An antibody at this site has two kinds of surface to satisfy. The target, translation initiation factor 1A from Saccharolobus islandicus, presents strands that mix hydrophobic and charged side chains, beside a loop where an aromatic ring sits among polar groups. The binder, an antibody Fv, must cover the greasy parts without leaving polar atoms buried and unpaired.

Target sequence: MPKKDRAQEAPSRDVPKPEEGQTICVVKKMLGGDHLVVLCMDGKERLARIPGKIRKKMWMREGDVVLVGIWDFQPNRCDILYKYGNDEIKRLVNENIISREVIDQLRG

Starting design: VH: QVQLVQSGAEVKKPGASVKVSCKASGYTFTDFQLNWMRQAPGQGLEWMGWIVPEARYATYADKFQGRVTFTLDTSISTAYMELSRLRSDDTAVYYCARIGEIEGGDTSALGIWGQGTLVTVSS VL: DVVMTQSPLSLPVTLGQPASISCRSSQSVVSSKGNNFLHWYLQKPGQSPQLLIYLASKRASGVPDRFSGSGSGTDFTLKISRVEAEDVGVYYCMQSLDNPYTFGQGTKLEIK

Structure prediction before any mutation:
């Protein structure tokens, strides 16, 4: 009997995608401590914070592609929610969540 | 009582620089974004940029990029705005303002304002 | 830049009568979560601006309930139900959704 629940329709990868109040950005500058500057796919630069809930081994560098949560009452601020690896970036591009061209523009 | 107290009026010649101070009291200085605005005589308000003290990061309006610098001395809860290469059209009252507190966090509305600092640029 | 346009620019009002000030933005100032980043300030003669209304409709602490804000998206209104002598000054709207933060030109409210 085919395993409909897994074999046929299983998602190939569970890559986080932007929900309401979230967006994808590129890391532009490390500020030290828990802060960095991101440039987001909406063209806006934001001051990002790495929340204490994030794994303390999350290693950031310029050019990294990240998922952020925009602050409710300070839209120039955001929290880092996730860092995408190269395979995950390819997945996002293939699914038309963000284009390679946009990533290249944000990276400069 | 939350308060922002700015330095006194200044008279400058074209080409000089001015540095306006903004001393905060009654709250934890590093917890809140500060903004700088100016108002030419008889004119409206113009935003110059903001600084986030905890990150020591400033953003400037494009119009002022390259001429304005925001700095901090956190040991005395003081922010500074320095504007260089002054011109006569830089004559204005300069304000610092802190973002407001609201239920559920801070808002980007400008809740607390300094008293203003008149900077006059004349030859 | 988001252009903020106020109307009228001059507003003579009789004491005790209502006043209304319009502010329009060149693009939406609403976040994806539905917050309107539109704020109103009053600058009384010789004073610093003071916050009256934040997030389009919320009164700042100590602001009388005769002041109210409404609107969403690109069209906003400040209303004073009964103007008092202390309401004289210049009213500014400001958006803070996008950098640069931008102000309207100001509306000068005067008593006739």
């Amino acid at each position: 009997m085919p395993k409909k629940d897994r074999a046929q329709e299983a998602p190939s990868r569970d890559v986080p995608k932007p929900e309401e109040g979230q967006t994808i950005c590129v890391v532009k500058k490390m500020l030290g401590g828990d802060h960095l500057v991101v440039l987001c796919m909406d063209g806006k630069e934001r001051l990002a914070r790495i929340p204490g809930k994030i794994r303390k081994k999350m290693w950031m560098r310029e050019g990294d592609v990240v998922l952020v949560g925009i602050w409710d009452f300070q839209p120039n601020r955001c929290d880092i929610l996730y860092k995408y690896g190269n395979d995950e970036i390819k997945r996002l591009v293939n699914e038309n969540i963000i284009s390679r061209e946009v990533i290249d523009q944000l990276r400069g | 009582q939350v308060q922002l107290v700015q330095s006194g009026a200044e008279v400058k010649k074209p080409g000089a620089s001015v540095k306006v101070s903004c001393k905060a009291s009654g709250y934890t200085f590093t917890d809140f974004q500060l903004n700088w605005m100016r108002q030419a005589p008889g004119q409206g308000l113009e935003w110059m940029g903001w600084i986030v003290p905890e990150a020591r990061y400033a953003t400037y309006a494009d119009k002022f990029q390259g001429r304005v610098t925001f700095t901090l001395d956190t040991s005395i809860s003081t922010a500074y705005m320095e504007l260089s290469r002054l011109r006569s059209d830089d004559t204005a009252v300069y304000y610092c303002a802190r973002i407001g507190e609201i239920e559920g966090g801070d808002t980007s509305a400008l809740g607390i304002w300094g008293q203003g600092t008149l900077v006059t640029v004349s030859s | 830049d988001v252009v903020m346009t106020q109307s009228p620019l001059s507003l003579p009002v009789t004491l005790g009568q209502p006043a209304s000030i319009s502010c329009r933005s060149s693009q939406s100032v609403v976040s994806s979560k539905g917050n309107n980043f539109l704020h109103w300030y009053l600058q009384k003669p010789g004073q610093s601006p003071q916050l009256l209304i934040y997030l389009a409709s919320k009164r700042a602490s100590g602001v009388p309930d005769r002041f109210s804000g409404s609107g969403s998206g690109t069209d906003f209104t400040l209303k004073i139900s009964r103007v008092e002598a202390e309401d004289v000054g210049v009213y500014y709207c400001m958006q803070s959704l996008d950098n640069p933060y931008t102000f309207g030109q100001g509306t000068k409210l005067e008593i006739k």

All structures and changes in binding described here are computed, not measured in a laboratory. Numbering is sequential along each chain and follows no antibody scheme. Binder residues are marked heavy or light, and all others belong to the target.

In the starting model, CDR-H2 covers the strands around target Leu31, His35, Val37 and Leu47. CDR-H3 and the light chain gather around target Phe73, with salt bridges from the light chain to Asp72 and Lys44.

## Candidate 1

Q: Is heavy Ser108→Asn predicted to compromise recognition of the target?

A: No, predicted recognition improves greatly, and this becomes the running best. Both residues make the same backbone-to-backbone hydrogen bond from CDR-H3 to target Phe73, so the differences lie nearby. Heavy Gln33 gains a hydrogen bond to Asn76, heavy Ile99 settles against Gln74, and heavy Asp106 makes a backbone hydrogen bond to Gln74, while heavy Ile102 leaves Phe73. A polar side chain somewhat larger than serine may help by adjusting how CDR-H3 lies along the target loop.

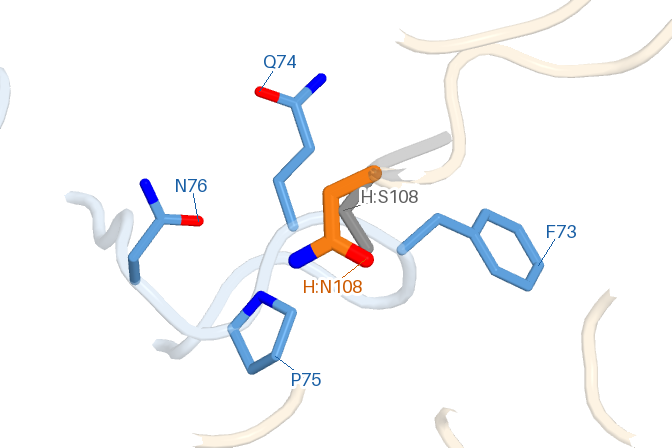
Heavy Ser108→Asn, with the old side chain in gray, the new one in orange, and target Phe73, Gln74, Pro75 and Asn76 in blue. Throughout, dashed lines are the polar contacts of just the one model drawn; the discussion ignores those that don't recur across predictions.

## Candidate 2

Q: Is the light Asp98→Glu variant a predicted improvement over the running best?

A: No, it is on par, and the mutation is set aside. Either acid at this CDR-L3 position touches target Lys44 and forms a salt bridge with it. The flexible lysine can probably accommodate the extra methylene.

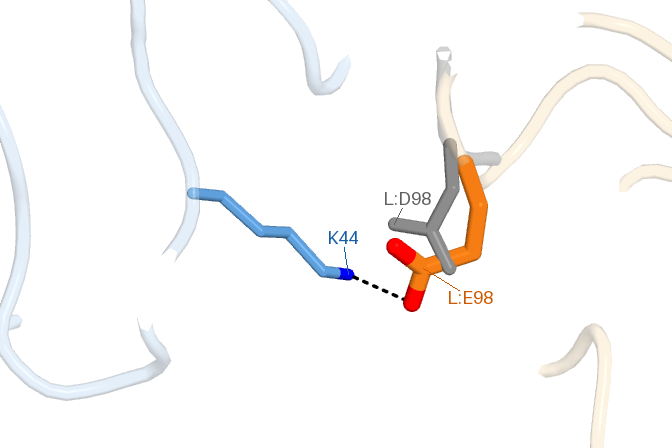
Light Asp98→Glu beside target Lys44.

## Candidate 3

Q: Does heavy Glu103→Lys give better predicted affinity than the running best has?

A: No, predicted affinity is about equal, so glutamate stays. Neither residue holds a lasting contact with the target from this CDR-H3 position, which probably explains why reversing the charge matters so little. Shifts elsewhere, including a new hydrogen bond from heavy Asn108 to Asn76, bring no net benefit.

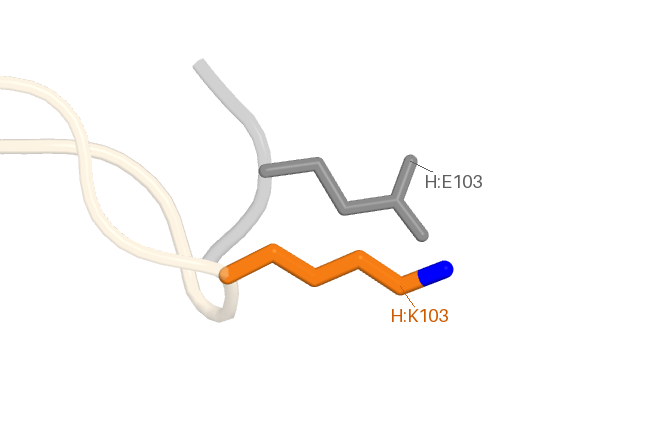
Heavy Glu103→Lys, with no target residue near enough to be drawn.

## Candidate 4

Q: Do light Asn35→Tyr and light Phe37→Ile together compromise modelled recognition?

A: No, modelled recognition is essentially unaffected, and the running best stands. In CDR-L1, light Tyr35 gives up asparagine's hydrogen bond to the backbone of target Asp72 and lies against Asp72 and Phe73. Light Ile37 still touches Pro75 but lacks phenylalanine's contact with Phe73. One ring arrives at Phe73 as another leaves, so the effects may cancel, although both could simply be neutral.

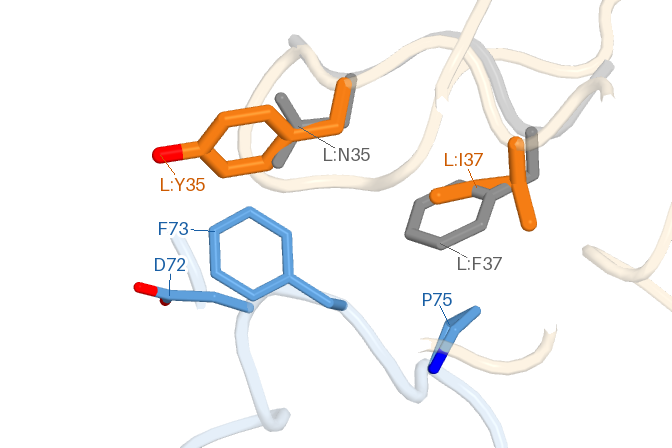
Light Asn35→Tyr and light Phe37→Ile with target Asp72, Phe73 and Pro75.

## Candidate 5

Q: Is the heavy Ile99→Thr variant expected to bind better than the running best?

A: No, it is a predicted step backward and is dropped. Isoleucine in CDR-H3 rests against target Gln74, whereas the smaller, more polar threonine only grazes it. The hydrogen bonds from heavy Gln33 to Asn76 and from heavy Asp106 to Gln74 also disappear, though heavy Thr107 gains one to Gln74. Isoleucine's hydrophobic bulk may support the shape of CDR-H3, beyond any direct contact it makes.

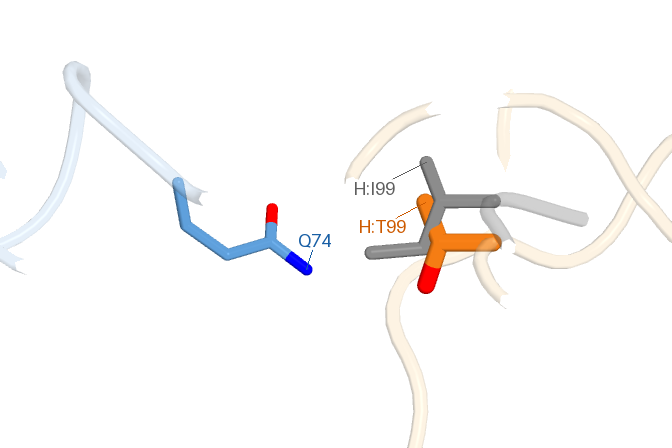
Heavy Ile99→Thr beside target Gln74.

## Candidate 6

Q: Does heavy Asn108→Thr give better computed affinity than the running best has?

A: No, computed affinity is about the same, and asparagine is retained. Threonine preserves the backbone hydrogen bond with target Phe73 and also leans on Gln74, while heavy Asp106 loses its bond to Gln74. Both asparagine and threonine are polar and a little bulkier than serine, which suggests that these general properties matter more than the amide itself.

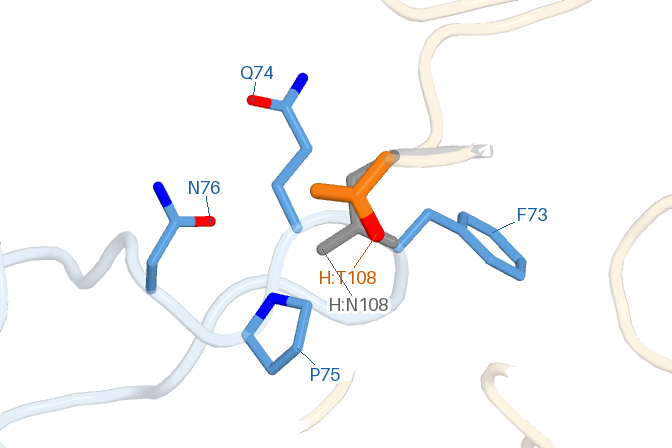
Heavy Asn108→Thr with target Phe73, Gln74, Pro75 and Asn76.

## Candidate 7

Q: Does heavy Ala55→Gln compromise predicted recognition of the target?

A: Yes, predicted recognition is severely compromised, and alanine stays. Its methyl group in CDR-H2 fits against target His35 and Leu47. Glutamine keeps those contacts, reaches Leu31 and hydrogen-bonds to His35, but heavy Glu54 no longer rests on His35, nor heavy Tyr57 on Leu47. The longer side chain plausibly wedges its neighbours away from the strands. A residue can add contacts of its own while the overall fit suffers.

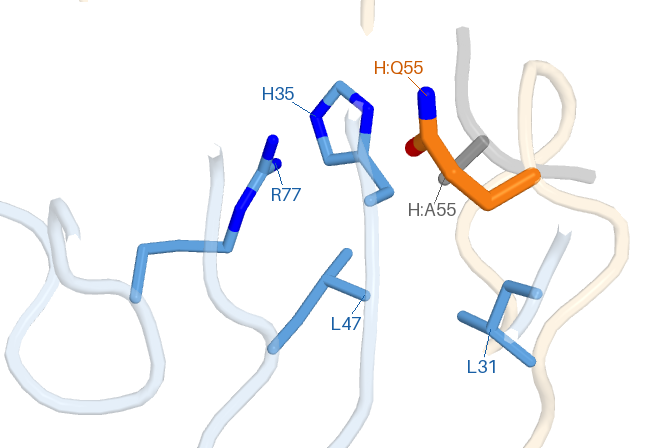
Heavy Ala55→Gln among target Leu31, His35, Leu47 and Arg77.

## Candidate 8

Q: Is the heavy Glu54→Asp variant an improvement over the running best in modelled binding?

A: No, it is a slight step backward in the model and is not kept. Glutamate in CDR-H2 lies against target His35. The shorter aspartate trades that contact for a salt bridge with Arg77, and heavy Tyr57 loses touch with Leu47. The new charge pair apparently does not quite repay the lost packing.

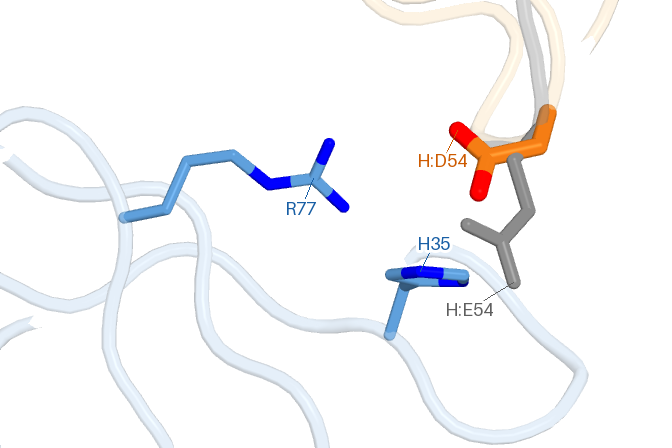
Heavy Glu54→Asp with target His35 and Arg77.

## Candidate 9

Q: Are heavy Val52→Glu and light Phe37→Gln together expected to compromise recognition?

A: No, predicted recognition is about unchanged, and neither mutation is carried forward. Heavy Glu52 in CDR-H2 touches target Leu47 as valine does. Light Gln37 stays against Pro75 and replaces ring packing on Phe73 with a hydrogen bond to that residue's backbone. Meanwhile heavy Asn108 exchanges its backbone bond with Phe73 for a hydrogen bond to Gln74. Polar contacts may be compensating for those lost, but the separate effects of the mutations are unknown.

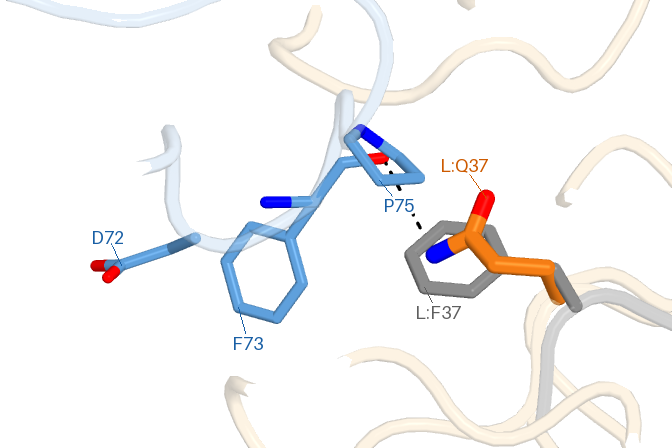
Light Phe37→Gln with target Asp72, Phe73 and Pro75.

## Candidate 10

Q: Does heavy Thr107→Met raise predicted affinity above that of the running best?

A: No, predicted affinity is roughly equal, so threonine remains. Either side chain at this CDR-H3 position sits against target Phe73. Heavy Ile102 and heavy Asn108 gain contacts with the target loop, while heavy Ile99 and heavy Asp106 lose theirs with Gln74. The longer hydrophobic chain seems only to redistribute the interactions.

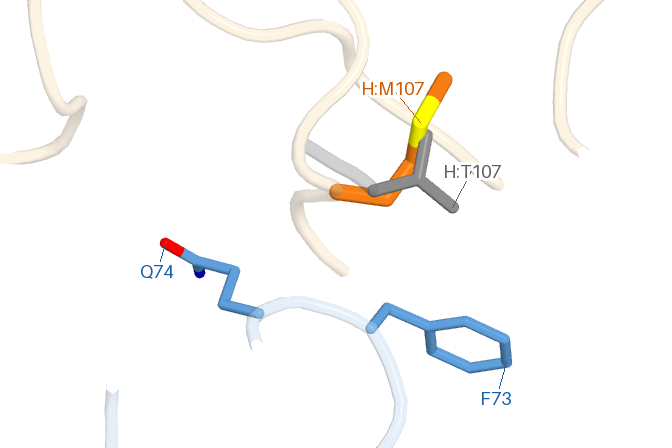
Heavy Thr107→Met beside target Phe73 and Gln74.

## Candidate 11

Q: Is the variant with heavy Ala55→Tyr and heavy Asn108→Met a predicted improvement over the running best?

A: No, it is a large step backward in predicted binding and is discarded. Heavy Tyr55 adds Leu31 to alanine's contacts with target His35 and Leu47. Heavy Met108 touches Gln74 but lacks the backbone hydrogen bond with Phe73. Crowding at heavy position 55 would agree with the glutamine result, but methionine could also disturb CDR-H3, so the loss cannot be assigned to either alone.

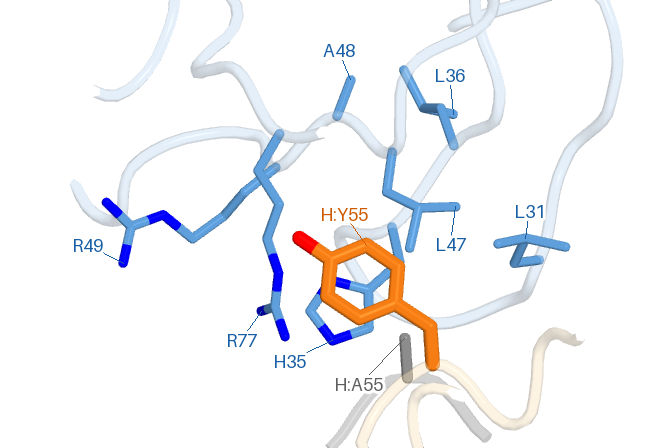
Heavy Ala55→Tyr among target residues including Leu31, His35, Leu47 and Arg77.

## Candidate 12

Q: Does heavy Trp50→Tyr give better modelled affinity than the running best has?

A: No, modelled affinity is about equal, and tryptophan stays. Both rings contact target Asn76 from CDR-H2, and tyrosine adds a hydrogen bond to it. Losses elsewhere, including the hydrogen bond from heavy Tyr57 to Glu45, may offset that gain.

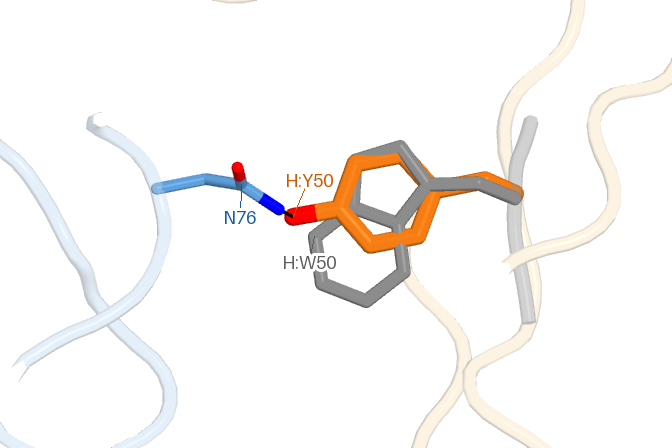
Heavy Trp50→Tyr beside target Asn76.

## Candidate 13

Q: Do light Asn35→Tyr and light Leu97→Tyr together compromise computed recognition?

A: No, computed recognition improves slightly, and both mutations join the running best. Light Tyr35 again exchanges a hydrogen bond to the backbone of target Asp72 for packing across Asp72 and Phe73. In CDR-L3, light Tyr97 keeps leucine's contact with Pro75 and extends to Lys44. Broader aromatic coverage may account for the gain. Unlike candidate 4, this design also retains light Phe37, so comparing them isolates neither tyrosine.

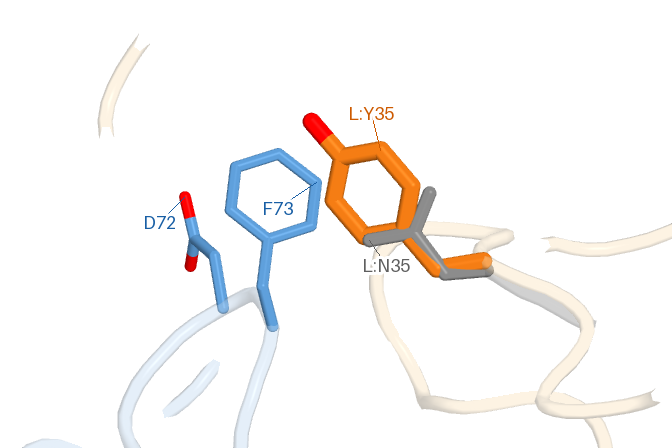
Light Asn35→Tyr with target Asp72 and Phe73.

## Candidate 14

Q: Is light Asp98→Glu a predicted improvement when made in the updated running best?

A: No, it is on par again, and aspartate remains. Glutamate preserves the salt bridge with target Lys44 and adds some packing against it. The same result in both backgrounds suggests that this charge pair is insensitive to the length of the acid.

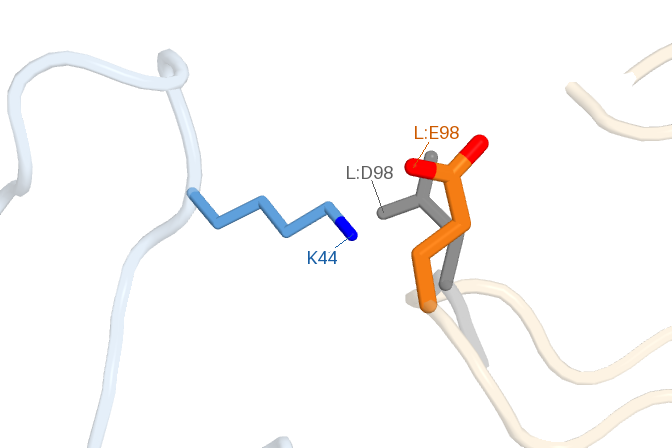
Light Asp98→Glu next to target Lys44.

## Candidate 15

Q: Does heavy Asp106→Asn give better predicted affinity than the running best has?

A: Yes, predicted affinity is slightly better, and the mutation is kept. Both residues merely brush target Phe73 and Gln74 from CDR-H3. Nearby, heavy Thr107 regains contact with Phe73, heavy Asn108 swaps its backbone bond with Phe73 for a hydrogen bond to Gln74, and heavy Ile99 leaves Gln74. Removing the charge may let the loop settle differently, but the contacts do not clearly explain the gain.

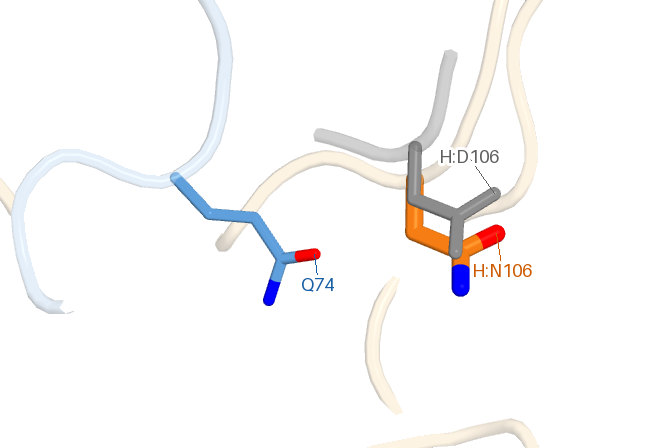
Heavy Asp106→Asn beside target Gln74.

## The resulting design

Candidate 15 is the best overall, carrying heavy Asp106→Asn, heavy Ser108→Asn, light Asn35→Tyr and light Leu97→Tyr. Its predicted binding is far better than that of the starting design, and its interface is modelled with confidence.

Final sequence: VH: QVQLVQSGAEVKKPGASVKVSCKASGYTFTDFQLNWMRQAPGQGLEWMGWIVPEARYATYADKFQGRVTFTLDTSISTAYMELSRLRSDDTAVYYCARIGEIEGGNTNALGIWGQGTLVTVSS VL: DVVMTQSPLSLPVTLGQPASISCRSSQSVVSSKGYNFLHWYLQKPGQSPQLLIYLASKRASGVPDRFSGSGSGTDFTLKISRVEAEDVGVYYCMQSYDNPYTFGQGTKLEIK

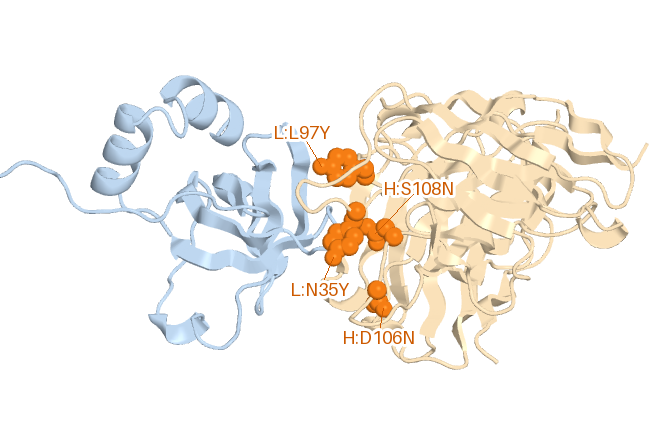
The final complex, with the target in pale blue, the binder in pale orange, and side chains that differ from the start as orange spheres.

## What this target wants

Around target Phe73 and Pro75, the predictions favor aromatic and aliphatic cover, supplied by light Tyr35, light Phe37, light Leu55, light Tyr97 and heavy Ile102. The tyrosines help slightly as a pair, and light Phe37 can be replaced in the combinations tried.

Beside target Gln74 and Asn76, they favor compact polar partners. Asparagine at heavy position 108 gives the largest gain, with threonine about as good, while heavy Gln33 hydrogen-bonds to Asn76. A neutral amide is slightly preferred to an acid at heavy position 106, and either tryptophan or tyrosine serves at heavy position 50.

On the strands, the favored arrangement is a small heavy Ala55 against target His35 and Leu47, flanked by heavy Glu54 reaching His35 and Arg77 and by heavy Tyr57 covering Leu31, Val37 and Leu47. Light Lys33 pairs with Asp72, and either acid at light position 98 pairs with Lys44.

The predictions argue most strongly against bulk at heavy position 55, plainly against trading heavy Ile99 for a smaller polar residue, and mildly against shortening heavy Glu54. They favor judging any new contact by what it costs the neighbouring residues.